Side-chain replacements in a nanobody against a ribonuclease 3 domain

The target was the DRBM domain of ribonuclease 3 from Carboxydothermus hydrogenoformans.

Target sequence: DEKTTLQELLQKEKNNVLRYEILLEEGPPHQKIFTAGVIINDKLIATGRGKSKKEAEQEAAKKALELLKN

Starting nanobody, numbered sequentially rather than by an antibody scheme: QVQLVESGGGSVQAGGSLRLSCAASGYTSSIAVMGWFRQAPGKEREGVAALQLIAILTYYADSVKGRFTVSLDNAKNTVYLQMNSLKPEDTALYYCAARTKIRKVNVDEDVYDYWGQGTQVTVSA

Predicted starting complex, target first:
């Protein structure tokens, strides 16, 4: 679970505040596409898209983990 | 403390195009979303378009979809509103606005923190 992994990674550094935000919803009600953002210390770090808010948030967390690997 | 200055307004015949600019200065690194609003004489100010500056996410009011486009020049801290296929109904004072909070992209004027003075757009029949 990418969201859990990201939370654990950031907890190693005491000063990180992590939240998720749905930044955009597109499409008709039965075919909505969501864009979620990962926000760390009030900065937008990564985004992800999905057919549900949960899926979009997990994709955003995955992209954040990829950025933090380096 | 952010300052916004609009430019590019003017008069144009129906069917024409204009490009508005909004130059931001001051503490611009705090800006998350830039929005465009307009107010025609005798009407309430209404939202037109918005742009999330980091992820480049756009929102447009239904009345301008397909005709107006927002874009960003990061190097100049400037957002543009390209207005094509202009109609007399687009005549208004156009305002640029900025929001610092990272929330859903919208054109709800109550959540915008900084505002420009406006630039006039007049579209004649």
């Amino acid at each position: 679970d990418e969201k859990t992994t990201l939370q654990e990674l950031l907890q190693k550094e005491k000063n990180n505040v992590l939240r998720y935000e749905i930044l955009l919803e597109e499409g008709p009600p039965h075919q909505k596409i969501f864009t979620a953002g990962v926000i760390i210390n009030d900065k937008l770090i990564a985004t992800g898209r999905g057919k549900s808010k949960k899926e979009a948030e997990q994709e955003a967390a995955k992209k954040a983990l990829e950025l933090l690997k380096n | 403390q952010v300052q916004l200055v609009e430019s590019g307004g003017g008069s144009v015949q129906a069917g024409g195009s204009l490009r508005l600019s909004c130059a931001a200065s001051g503490y611009t690194s705090s800006i998350a979303v830039m929005g465009w609003f307009r107010q025609a004489p005798g009407k309430e100010r209404e939202g037109v378009a918005a742009l999330q500056l980091i992820a480049i996410l756009t929102y447009y009011a239904d009345s301008v979809k397909g005709r107006f486009t927002v874009s960003l020049d990061n190097a100049k801290n400037t957002v543009y509103l390209q207005m094509n296929s202009l109609k007399p109904e687009d005549t208004a004072l156009y305002y640029c606005a900025a929001r610092t909070k990272i929330r859903k992209v919208n054109v709800d004027e109550d959540v915008y923190d900084y505002w420009g003075q406006g630039t006039q757009v007049t579209v004649s029949a």

Every structure and every effect on binding described here was computed, and none was measured.

The first step, K101Y in the binder's CDR3, lowered predicted affinity. K101 had made no steady contact with the target, and the tyrosine variant could not be placed with confidence, so the contacts offered no explanation. The starting design remained the template, the best design so far and the basis for the next replacement.

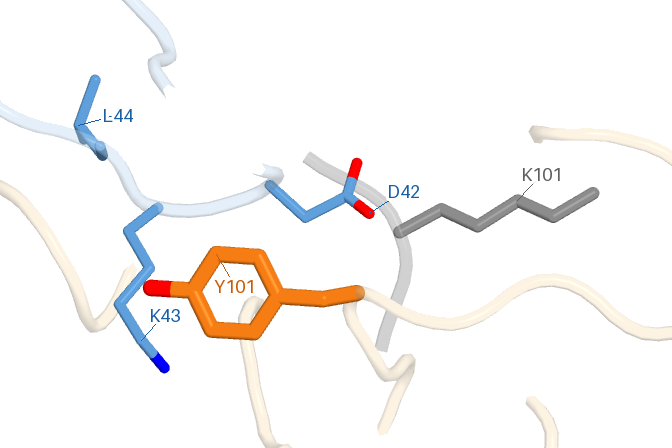
K101Y is overlaid on the template's pose, with the old side chain gray, the new one orange and target D42, K43 and L44 blue. The close-ups each come from a single predicted structure, whose polar contacts are dashed; the text counts only contacts that most of the models share.

Step two, T58E in CDR2, gave a better predicted binder and became the template. Threonine and glutamate both only grazed target L24, so the benefit could not be traced to a new contact.

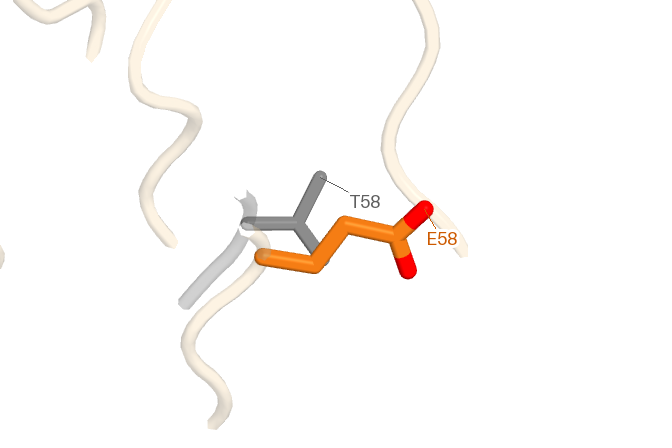
T58E is shown with no target residue close enough to draw.

Step three combined I54T in CDR2 with R103G in CDR3, and the modelled interface improved. The smaller threonine still rested against target L44, as isoleucine had. R103 had formed a salt bridge with target E21 but also lay near the positive target R19, whereas glycine just brushed target E21 and L23. Relief of charge repulsion may have outweighed the lost bridge, though neither replacement was tested alone. Both were kept.

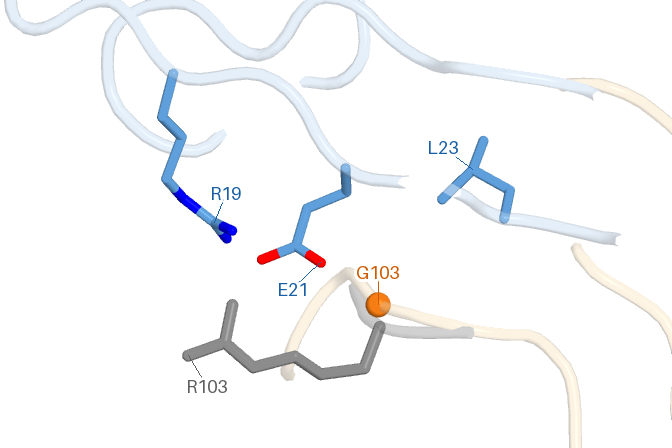
R103G is shown beside target R19, E21 and L23.

With L57G in CDR2 and the reversal G103R, step four was predicted to destabilize the complex greatly. Binder L57 had packed against target L23 and T35, and the variant had no reliable pose. Removing that nonpolar side chain, restoring a positive charge near target R19, or both could have been responsible. The template stood.

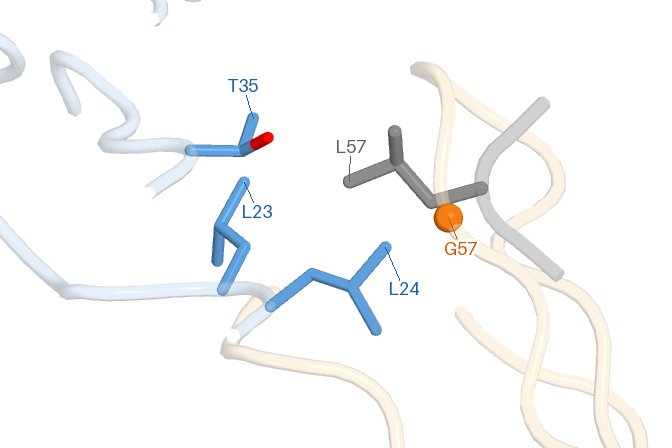
L57G is overlaid on the template's pose near target L23, L24 and T35.

Step five paired K101Y with K104P, and predicted affinity increased. Unlike the lysine it replaced, Y101 lay against target R19 and hydrogen-bonded to it and to target E21. Position 104 stayed in light contact, with target I22, L23 and E25 before and E21, I22 and L23 after, while binder V105 gained packing on target L23. Because K101Y alone had been unfavorable, the tyrosine may have needed a loop shaped by proline or by the earlier replacements. The pair entered the template.

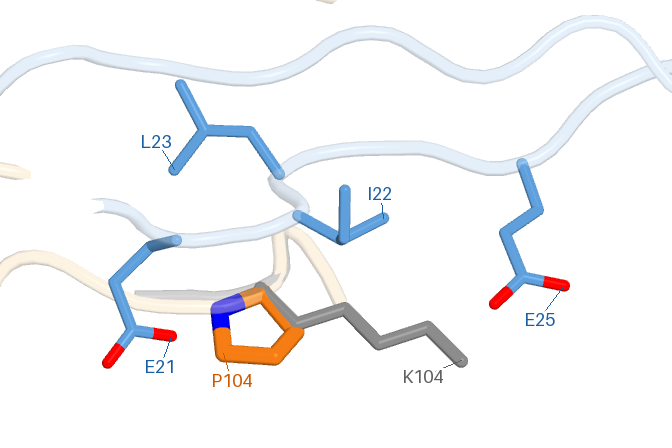
K104P is shown with target E21, I22, L23 and E25.

In step six, V33T in CDR1 was predicted to stabilize the complex and was carried forward. It exchanged a methyl group for a hydroxyl, but neither residue touched the target consistently, leaving the gain unexplained.

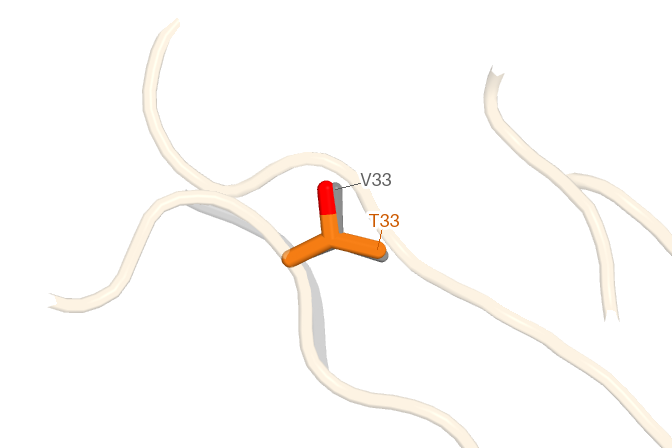
V33T is shown with no target residue within drawing range.

Step seven, L57R, produced a far poorer predicted binder and was discarded. Leucine's contacts with target L23 and T35 gave way to an uncertain pose. A long, charged side chain probably suited this largely nonpolar patch badly.

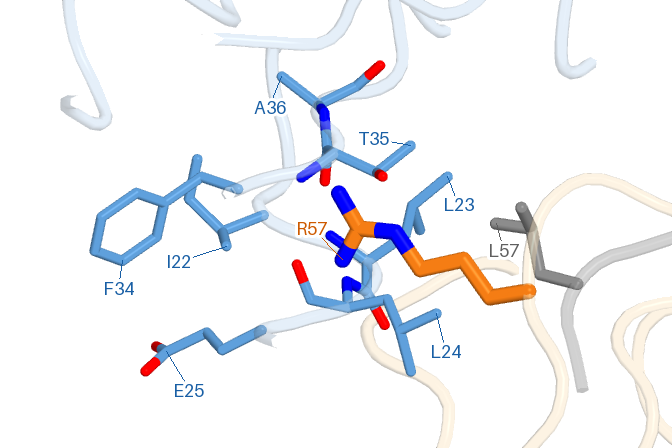
L57R is overlaid on the template's pose among target residues including L23, L24 and T35.

After I102A in CDR3, step eight, predicted affinity fell sharply, and the template kept isoleucine. I102 had nestled against target I39, K43 and L44. Alanine preserved the backbone hydrogen bond to target R19 but, of those three, reached only I39. This suggested that the hydrogen bond needed the support of a larger hydrophobic side chain.

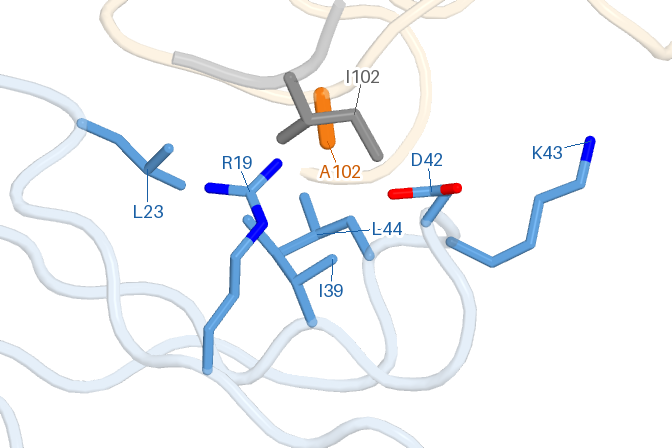
I102A is shown with target residues including R19, I39, K43 and L44.

Step nine introduced T54P, and the modelled interface deteriorated markedly. Threonine's packing against target L44 dwindled to a glancing touch. Proline also restricts the backbone and lacks an amide hydrogen, which may have distorted CDR2. T54 stayed.

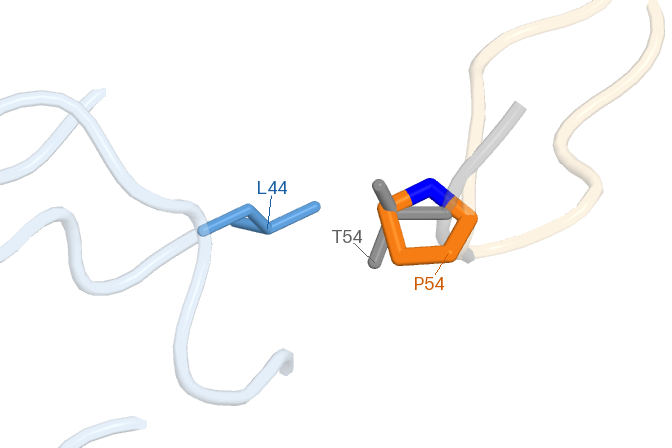
T54P is shown next to target L44.

The T54L variant of step ten was expected to be a weaker binder and was set aside. Leucine leaned on target L44 just as threonine did, so the contacts did not account for the loss. A larger, more hydrophobic side chain apparently offered no advantage here.

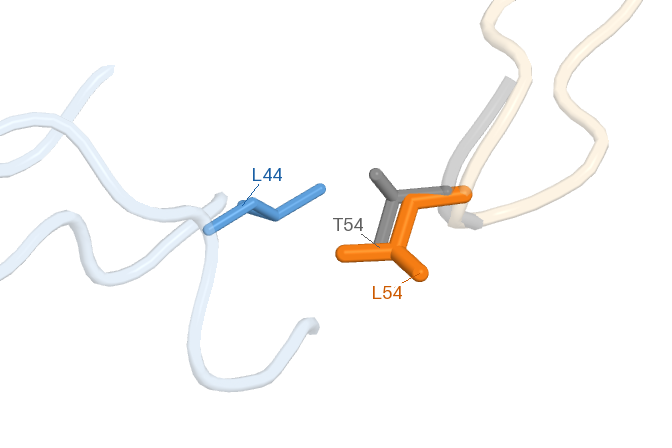
T54L is shown beside target L44.

Step eleven made T54I and A55S together in CDR2, and predicted affinity decreased. Position 54 still packed against target L44, and position 55 still skimmed target L44 and T47. Binder Q52 and L57 even gained packing on target L23 and L24, respectively, so added contacts were no guarantee of improvement. The cost could not be assigned to either replacement, and neither was kept.

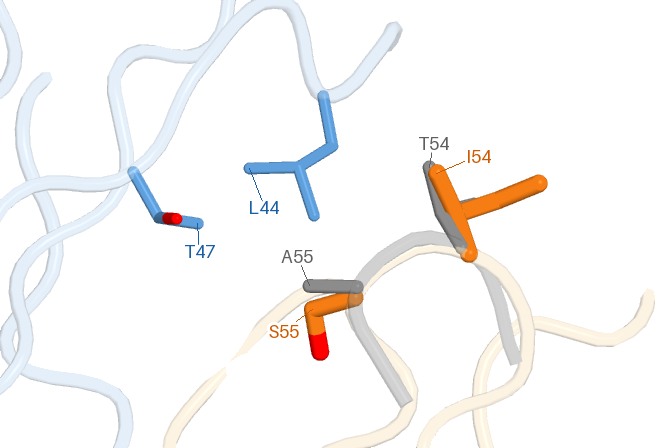
T54I and A55S are shown with target L44 and T47.

L57M, in step twelve, yielded a poorer predicted binder, leaving the template unchanged. Methionine met the same target residues as leucine, L23 and T35. The contacts did not separate the two, but branched leucine may have fitted more snugly or lost less freedom on binding.

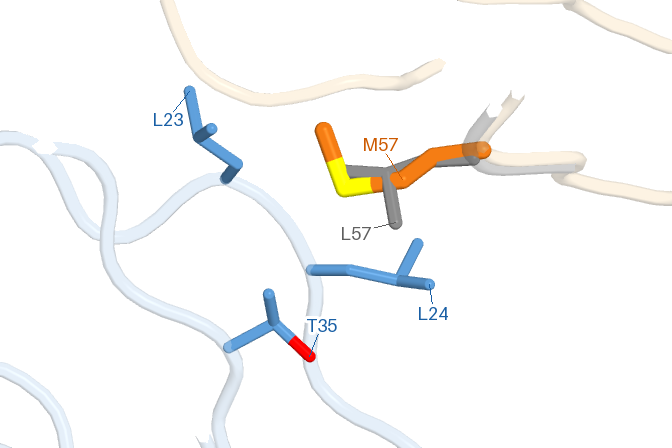
L57M is shown against target L23, L24 and T35.

Step thirteen joined A55G to G103N and was predicted to destabilize the complex severely. In the template, A55 had only lightly touched target L44 and T47, as G103 had target E21 and L23. The variant found no dependable pose and was dropped. A looser CDR2, or the loss of a CDR3 conformation favored by glycine, was a possible cause.

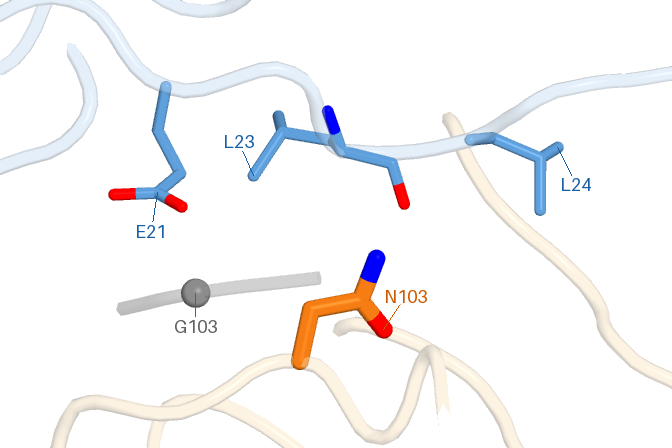
G103N is overlaid on the template's pose near target E21, L23 and L24.

In step fourteen, L57F with G103R was expected to give a much weaker binder, and the template was retained. The variant's placement was too uncertain to read contacts from. The aromatic ring may have crowded leucine's site on target L23 and T35, and arginine may have renewed the repulsion with target R19, but their effects could not be separated.

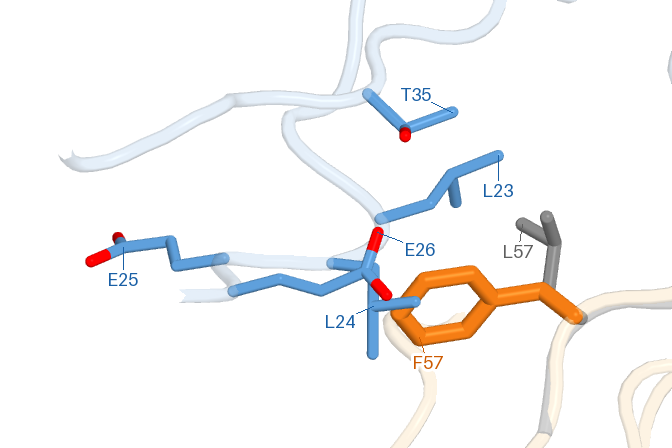
L57F is overlaid on the template's pose among target residues including L23, L24 and T35.

Step fifteen combined T54M with I102D, and the modelled interface deteriorated greatly. M54 reached target I45 as well as L44. D102 kept isoleucine's contacts and added hydrogen bonds to the backbone of target D42 and L44. Binder Q52, L57 and V105 also gained packing, but Y101 lost both its hydrogen bond and its packing with target R19. That loss, or the cost of stripping water from a carboxylate beside nonpolar residues, may have outweighed the gains. Neither replacement was adopted.

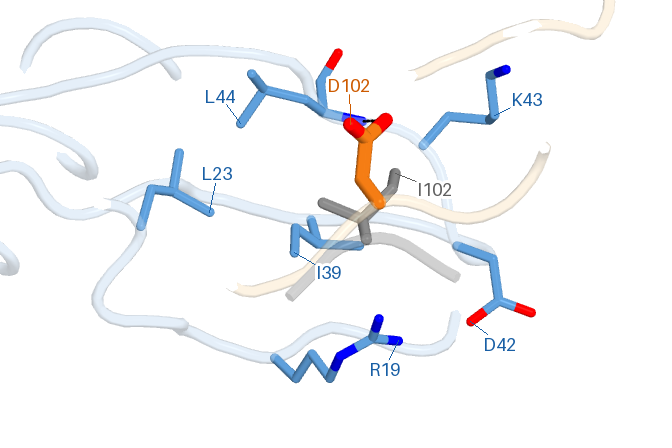
I102D is shown with target residues including R19, I39, D42 and L44.

Step sixteen, I102L, reduced predicted affinity and was not kept. Leucine retained the backbone hydrogen bond to target R19 and the packing on target I39, K43 and L44. With the contacts unchanged, a better fit of isoleucine's branching could only be inferred.

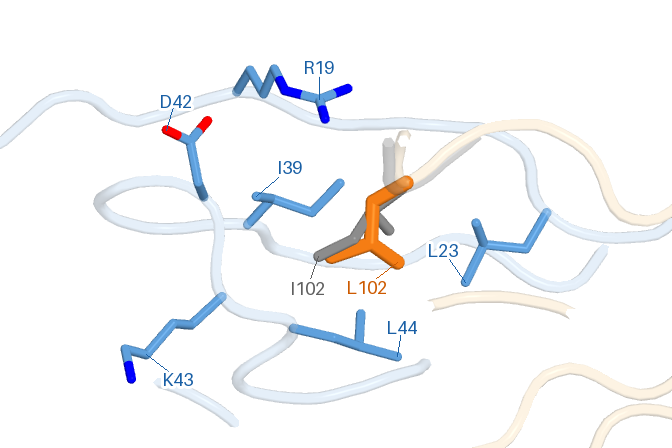
I102L is shown among target residues including I39, K43 and L44.

The best design overall was the template from step six, carrying V33T, I54T, T58E, K101Y, R103G and K104P. It was a far better predicted binder than the starting nanobody, and its interface was modelled with confidence.

Final sequence: QVQLVESGGGSVQAGGSLRLSCAASGYTSSIATMGWFRQAPGKEREGVAALQLTAILEYYADSVKGRFTVSLDNAKNTVYLQMNSLKPEDTALYYCAARTYIGPVNVDEDVYDYWGQGTQVTVSA

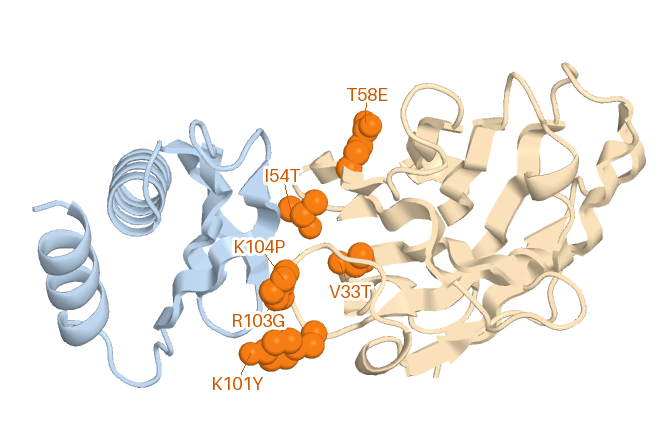
The whole final complex is shown with the target pale blue, the binder pale orange and the side chains that differ from the start as orange spheres.

The predictions favored a binder that covered the target's strands with CDR2 and CDR3. They preferred isoleucine at 102, against target I39, K43 and L44 with a backbone hydrogen bond to R19, and leucine at 57, against target L23 and T35. Threonine suited position 54, on target L44. Around these, binder Y101 packed against and hydrogen-bonded to target R19, P104 rested on target E21, Y59 lay on target L24, and V105 met target L23 through both packing and a backbone-to-backbone hydrogen bond. Y101, G103 and P104 were favored only as parts of paired replacements, while T33 and E58 helped for no visible reason.

The predictions argued against alanine at 102, arginine at 57, and proline or leucine at 54. Less certainly, because other replacements came with them, they disfavored aspartate at 102, glycine or phenylalanine at 57, and arginine or asparagine at 103. Even the conservative L57M and I102L lowered predicted affinity, so these two sites appeared to need a particular side-chain shape as well as hydrophobicity.